# A nanobody against acylphosphatase

A tryptophan on a helix of acylphosphatase is the landmark of this site. A phenylalanine sits beside it, a leucine and a glutamate lie farther along the helix, and two loops flank the aromatic pair.

Target sequence: MNEDVRLTAWVRGRVQGVGFRWFTRANALEIGGVVGFALNLDDGRVQVVAEGQRENCHRLLDWLRSADTPGRVDGVTEIWGTPRGGYEGFAIR

Starting nanobody (VHH): QLQLVESGGGLVQAGGSMRLSCAASRNLDGVLVGWHRQAPGKQRELVAKILLEYTLYADSVKGRFTISRDNTKNTVYLQMNSLKVEDTAVYYCAAFDLLTGQKYWGQGTQVTVSS

Co-folded model of the target and the binder:
Amino acid sequence: MNEDVRLTAWVRGRVQGVGFRWFTRANALEIGGVVGFALNLDDGRVQVVAEGQRENCHRLLDWLRSADTPGRVDGVTEIWGTPRGGYEGFAIR
Amino acid sequence: QLQLVESGGGLVQAGGSMRLSCAASRNLDGVLVGWHRQAPGKQRELVAKILLEYTLYADSVKGRFTISRDNTKNTVYLQMNSLKVEDTAVYYCAAFDLLTGQKYWGQGTQVTVSS
């Protein structure tokens, strides 16, 4: 509860050019207490990095897998780790 | 502060169409706007969202409902076509200001679809 975690998720599907990063940022801000970024990768995936309490990062991961995302999510691969720090807010890269 | 006023609800026959309006008291730049609905005895559910030019719909309304925005009027619309009795609900306009983190809700408008 008093230790932050780092979630790194790779989202594949029709997820670029559909507002995916914008809705991811909106969801992260709505959850609160989550910092990081969403990044379009050259291979068509979106990478999502989130740092904060495990409960909050897990809520963001659940949203990435939900029917409430734009486009079409064909899958999400995730790893959990230790925060690197240095993020302010939740950015679109 | 942001005020939201819904209008356009009422009684409509199944198969019919209706357009809801959500008039905002100020410019909606940087504001995520959505329509939610709550049928009697059910939990409030997302219907549609719009942010910038991007839209998102619940599966139950895809192909039948369209959300749109007129920035010159600070108004968000929900065009509802091919209405079904199960679309009967109070429809709420909601806004989330991405800069401030504040959420706003309208008072709701009743939509009743009769068979």
């Amino acid at each position: 509860m008093n230790e932050d975690v780092r979630l790194t998720a790779w989202v594949r599907g029709r997820v670029q050019g559909v507002g995916f990063r914008w809705f991811t940022r909106a969801n992260a801000l709505e959850i609160g207490g989550v910092v990081g970024f969403a990044l379009n990768l050259d291979d068509g995936r979106v990478q999502v990095v989130a740092e904060g309490q495990r409960e909050n990062c897990h809520r963001l991961l659940d949203w990435l897998r939900s029917a409430d995302t734009p486009g079409r999510v064909d899958g999400v691969t995730e790893i959990w780790g230790t925060p690197r720090g240095g993020y302010e807010g939740f950015a679109i890269r | 502060q942001l005020q939201l006023v819904e209008s356009g609800g009422g009684l409509v026959q199944a198969g019919g169409s209706m357009r809801l309006s959500c008039a905002a008291s100020r410019n909606l730049d940087g504001v995520l706007v959505g329509w939610h609905r709550q049928a009697p005895g059910k939990q409030r559910e997302l219907v549609a969202k719009i942010l910038l030019e991007y839209t998102l719909y619940a599966d139950s309304v895809k192909g039948r409902f369209t959300i749109s925005r007129d920035n010159t009027k600070n108004t968000v619309y929900l065009q509802m076509n091919s209405l079904k009795v199960e679309d009967t609900a109070v429809y709420y306009c909601a806004a989330f200001d991405l800069l401030t983190g504040q959420k706003y809700w309208g008072q709701g408008t009743q939509v009743t679809v009769s068979s």

Numbering runs sequentially along each chain and follows no antibody scheme. All structures are computed, and every outcome is a prediction from scoring a modeled interface, not a measurement.

At the start, the binder's CDR2 gathers around target W22 and F23 and reaches both loops. CDR1 touches F23, while CDR3 covers target A26, L29 and E30.

## 1. Y54N

Y54N, in CDR2, is far inferior to the starting design by the score. The tyrosine lies against target V18, G19, W22 and F23, whereas the asparagine mutant cannot be placed reliably. A short amide probably cannot span loop and helix as the ring does.

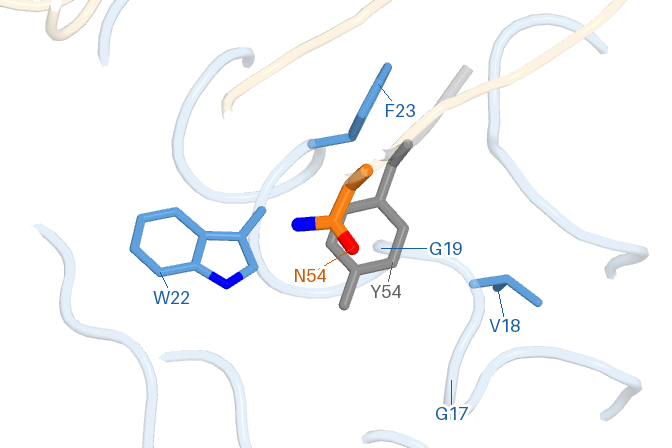
Y54N with target V18, G19, W22 and F23, showing the old side chain in gray, the new in orange and target residues in blue. Only one of the repeated predictions is pictured each time, with dashes for its possible hydrogen bonds; some don't hold up in repeat predictions, and the text doesn't count them.

## 2. G30L

With G30L, in CDR1, predicted affinity increases, and this mutant becomes the running best. Glycine makes no lasting contact, but leucine rests against target W22, which binder L98 now touches too. Covering more of the indole with nonpolar carbon is the likely benefit.

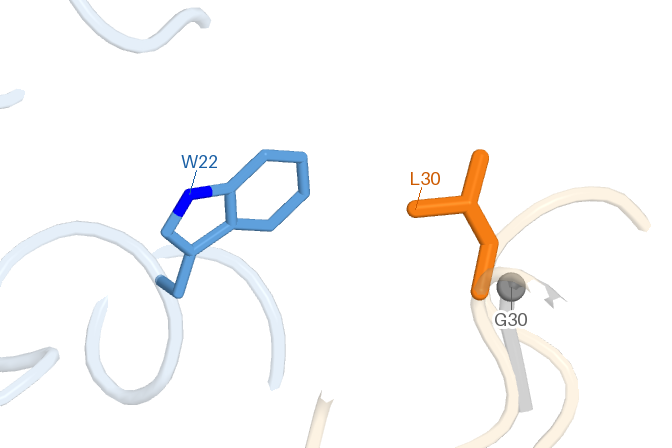
G30L beside target W22.

## 3. F96Y

F96Y, in CDR3, is predicted to be very harmful. Phenylalanine meets target L29 and E30, and with tyrosine no dependable complex emerges. The added hydroxyl may lack room or a hydrogen-bonding partner.

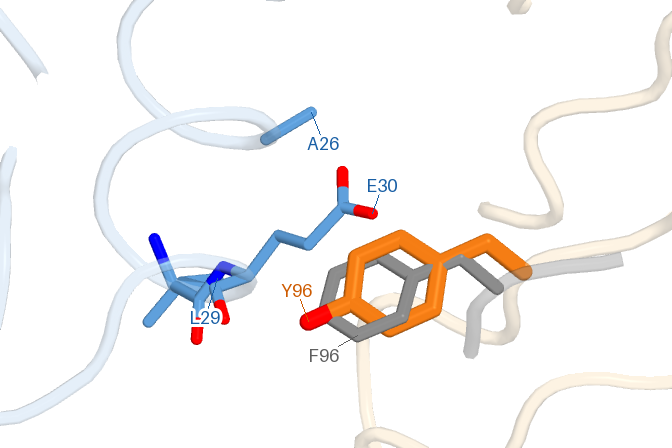
F96Y with target A26, L29 and E30.

## 4. F96W

Predicted affinity decreases sharply with F96W. The phenyl ring's fit against target L29 and E30 gives way to an uncertain binding arrangement. Taken with the tyrosine result, this suggests little space for a larger side chain.

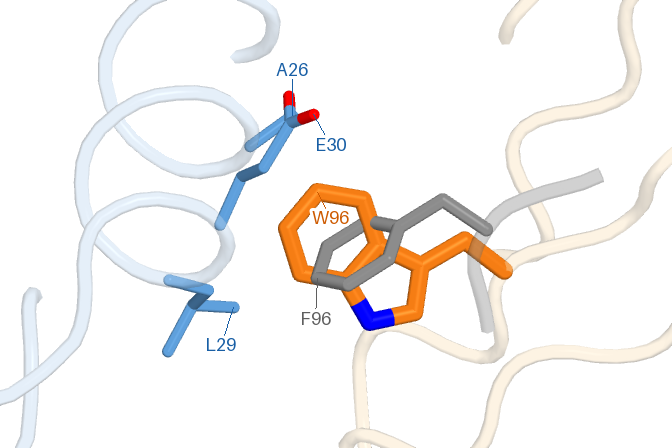
F96W near target A26, L29 and E30.

## 5. L51F

The CDR2 substitution L51F is far inferior by the score. Leucine touches both target W22 and F23, but phenylalanine keeps only W22. Binder L52 and Y54 lose W22, and L98 loses target L29 while gaining a backbone hydrogen bond to target R25. The rigid ring appears to unsettle its neighbors.

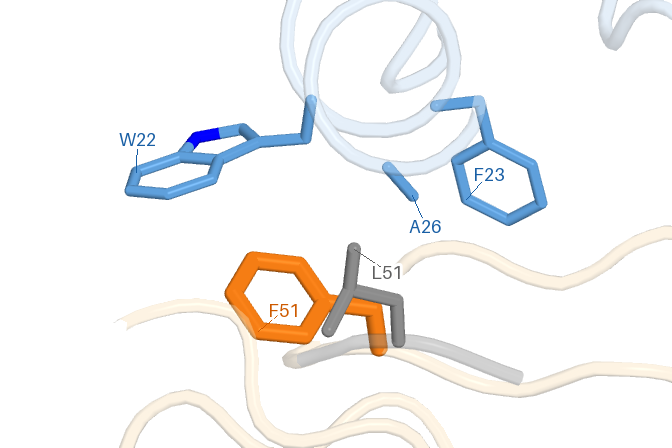
L51F with target W22, F23 and A26.

## 6. K49Y

K49Y, also in CDR2, greatly decreases predicted affinity. Lysine lies against target F23, presumably through the hydrocarbon part of its side chain. The mutant has no trustworthy placement, perhaps because a ring cannot follow the same narrow path.

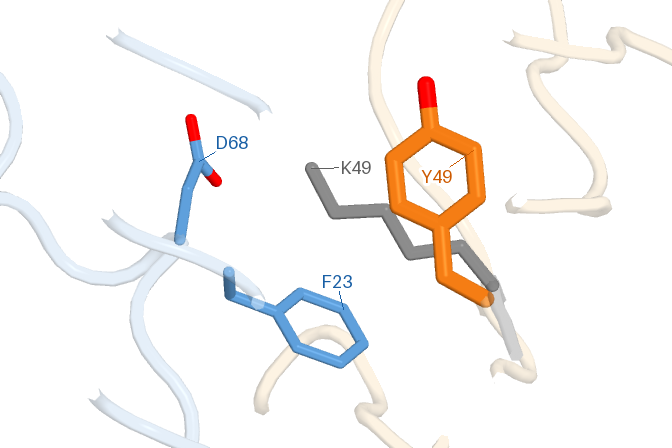
K49Y beside target F23 and D68.

## 7. L32H

L32H, in CDR1, is predicted to be strongly harmful. Leucine contacts target F23, and histidine leaves the complex poorly defined. Either the polarity or the flat shape of the imidazole could be responsible.

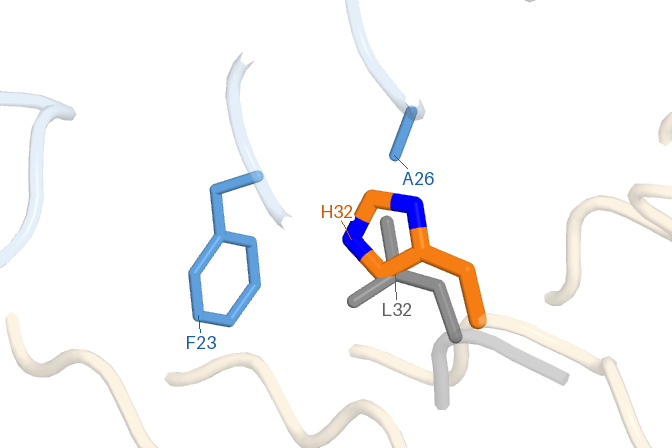
L32H near target F23 and A26.

## 8. L28I, V31M and F96I

Together, L28I and V31M in CDR1 and F96I in CDR3 are far inferior by the score. Neither CDR1 position holds a steady contact before or after. Isoleucine 96 keeps target E30 but loses L29, and binder Y54 loses target W22. Meanwhile, binder L32 gains target A26, and the L98 backbone hydrogen-bonds to target R25. The lost packing may outweigh these gains, but no single substitution can be blamed.

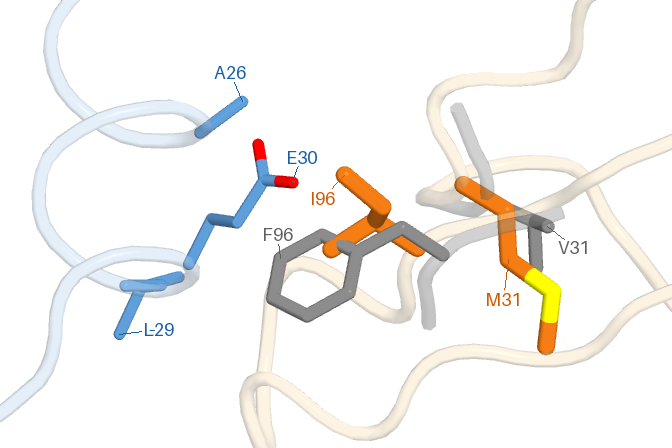
F96I and V31M with target A26, L29 and E30.

## 9. K49W

For K49W, predicted affinity decreases steeply. Where lysine meets target F23, tryptophan yields no convincing model of the complex. Crowding is plausible, as with tyrosine.

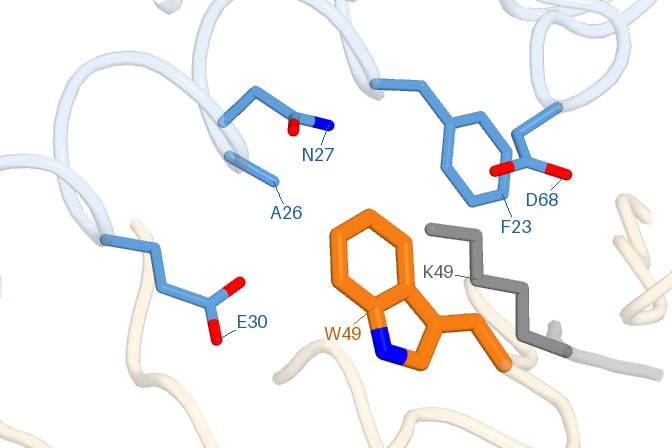
K49W among target F23, A26, N27, E30 and D68.

## 10. L32F

By the score, L32F is far inferior to the running best. Leucine's contact with target F23 is replaced by an unresolved binding mode. Since phenylalanine is nonpolar and fares poorly like histidine, shape seems a better explanation than polarity alone.

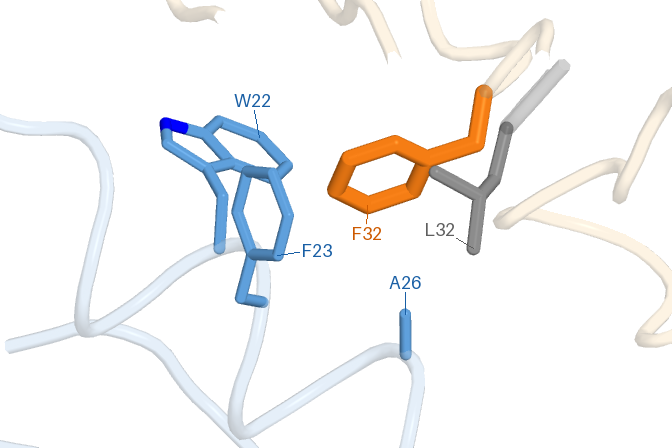
L32F with target W22, F23 and A26.

## 11. K49N

K49N is predicted to be very harmful. Asparagine touches target F23 just as lysine does, so the contacts do not explain the loss. With both smaller and bulkier replacements disfavored, lysine's reach, flexibility or charge may matter.

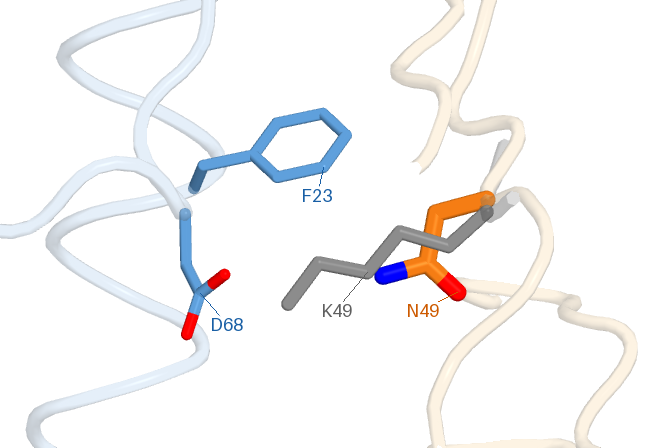
K49N near target F23 and D68.

## 12. L56D

L56D, in CDR2, brings a large decrease in predicted affinity. In the running best, leucine covers target F23, D68, T69 and P70. Aspartate retains only P70, although binder K49 gains a hydrogen bond to the D68 backbone. Lost nonpolar surface and a negative charge near the acidic D68 are both likely costs.

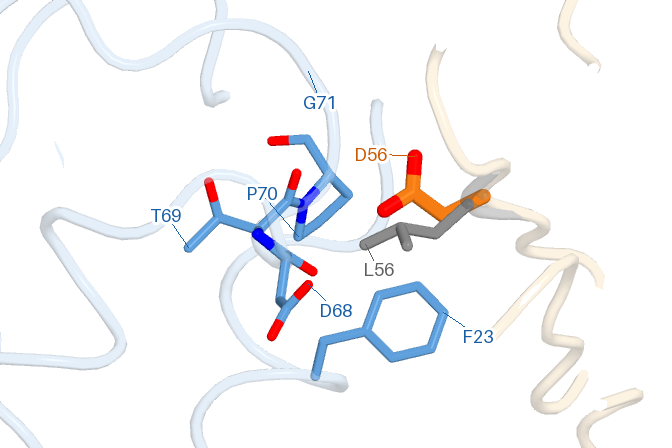
L56D with target F23, D68, T69 and P70.

## 13. Y54F, F96R and G101P

The combination of Y54F, F96R and G101P is far inferior by the score. Beforehand, Y54 contacts target V18, G19 and W22, F96 contacts target L29 and E30, and G101 in CDR3 has no steady partner. The mutant cannot be positioned with confidence. Other changes at position 96 make arginine a suspect, but the missing hydroxyl or a proline-stiffened loop could contribute.

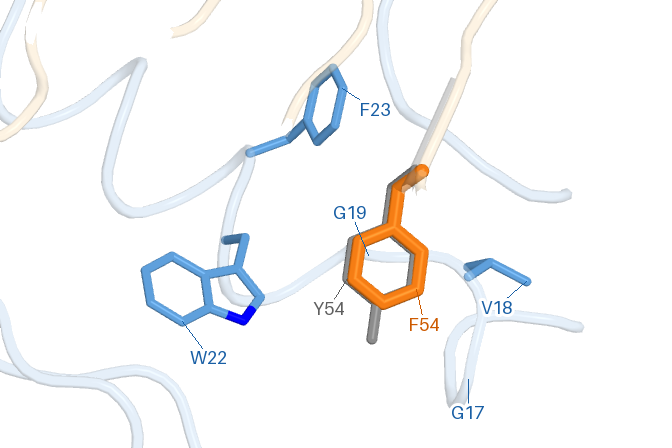
Y54F with target V18, G19, W22 and F23.

## 14. L99T

L99T, in CDR3, is predicted to be helpful and joins G30L in the running best. Neither leucine nor threonine touches the target consistently, so the contacts leave this gain unexplained.

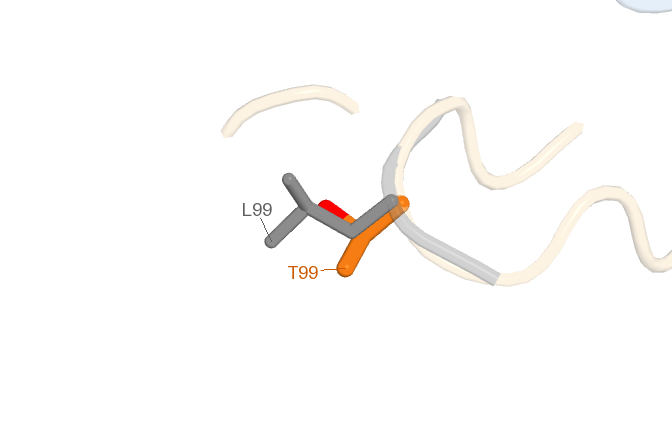
L99T, with no target residue near enough to draw.

## 15. L28I, L52K and F96T

Predicted affinity decreases when L28I, L52K and F96T come together. Position 28 still has no steady contact, and lysine 52 in CDR2 keeps leucine's contact with target W22. Threonine 96 loses target L29 but still touches E30 and now hydrogen-bonds to it. Binder K103 loses its salt bridge to E30, while the L98 backbone gains a hydrogen bond to target R25. The new bonds may not repay the losses, though the substitutions cannot be judged separately.

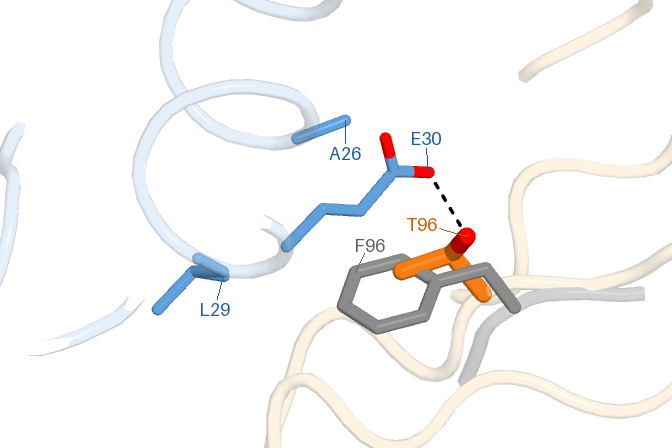
F96T near target A26, L29 and E30.

## 16. K103L

K103L, in CDR3, is inferior by the score. Lysine lies against target E30 and forms a salt bridge with it, whereas leucine makes no lasting contact. Charge pairing appears useful at this end of the site.

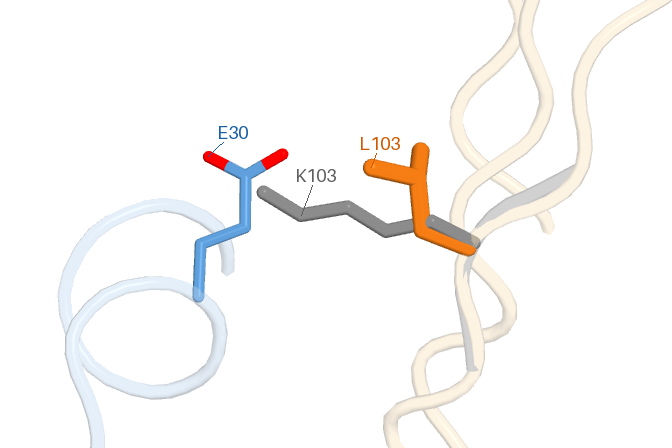
K103L beside target E30.

## 17. L56F, T99V and G101T

The mutant carrying L56F, T99V and G101T is superior by the score and becomes the running best. Phenylalanine 56 keeps target F23, D68 and T69 and trades P70 for A67. Threonine 101 reaches target L29, which glycine does not, and position 99 remains without a partner. Binder Y54 gains target F23, while K103 loses its packing against target E30 but keeps the salt bridge. Broader coverage of the helix may help, but this mutant alone cannot apportion the credit.

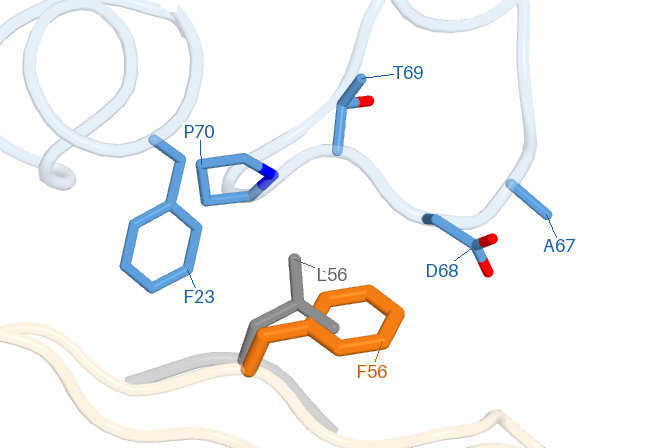
L56F with target F23, A67, D68, T69 and P70.

## 18. F56L

The reversion F56L is predicted to be harmless, scoring about the same, and the running best keeps F56. Leucine retains target D68 and T69, gives up F23 and A67, and recovers P70, while binder K103 again lies against target E30. The preceding gain therefore probably owes more to T99V, G101T or both than to the ring.

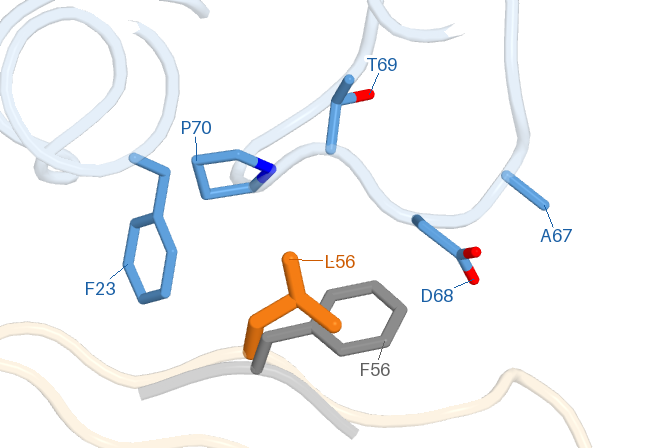
F56L near target F23, A67, D68, T69 and P70.

## What this target wants

The best design overall is mutant 17: QLQLVESGGGLVQAGGSMRLSCAASRNLDLVLVGWHRQAPGKQRELVAKILLEYTFYADSVKGRFTISRDNTKNTVYLQMNSLKVEDTAVYYCAAFDLVTTQKYWGQGTQVTVSS

It differs from the start by G30L, L56F, L99V and G101T, is far superior by the score, and has a confidently modeled interface.

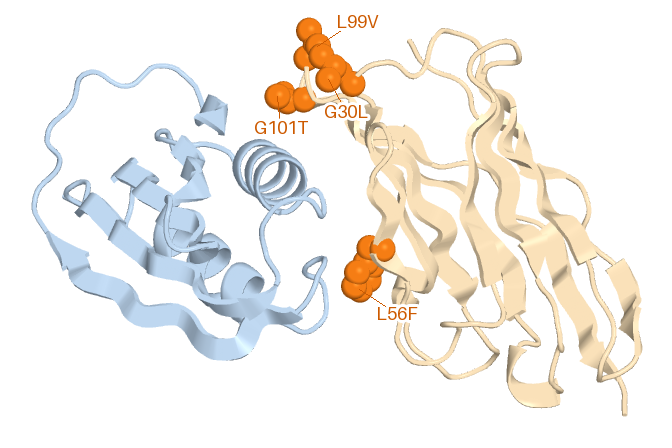
The final complex, with the target pale blue, the binder pale orange and side chains that differ from the start as orange spheres.

The predictions favor a close, largely nonpolar enclosure of target W22 and F23, built from binder L30, K49, L51, L52 and Y54. Leucine or phenylalanine suits position 56, against the loop around target D68. Along the helix, they favor F96 against target L29 and E30, L98 across W22, A26 and L29, and lysine at 103 to pair with E30. Threonine at 101 adds a contact with L29, though its separate value is untested.

The models disfavor rings at binder positions 32, 49 and 51, rings larger than phenylalanine's at 96, and short polar replacements at 49, 54 and 56. Predicted gains come with keeping these fitted side chains and varying the positions around them, including glycines where a new side chain can reach the target.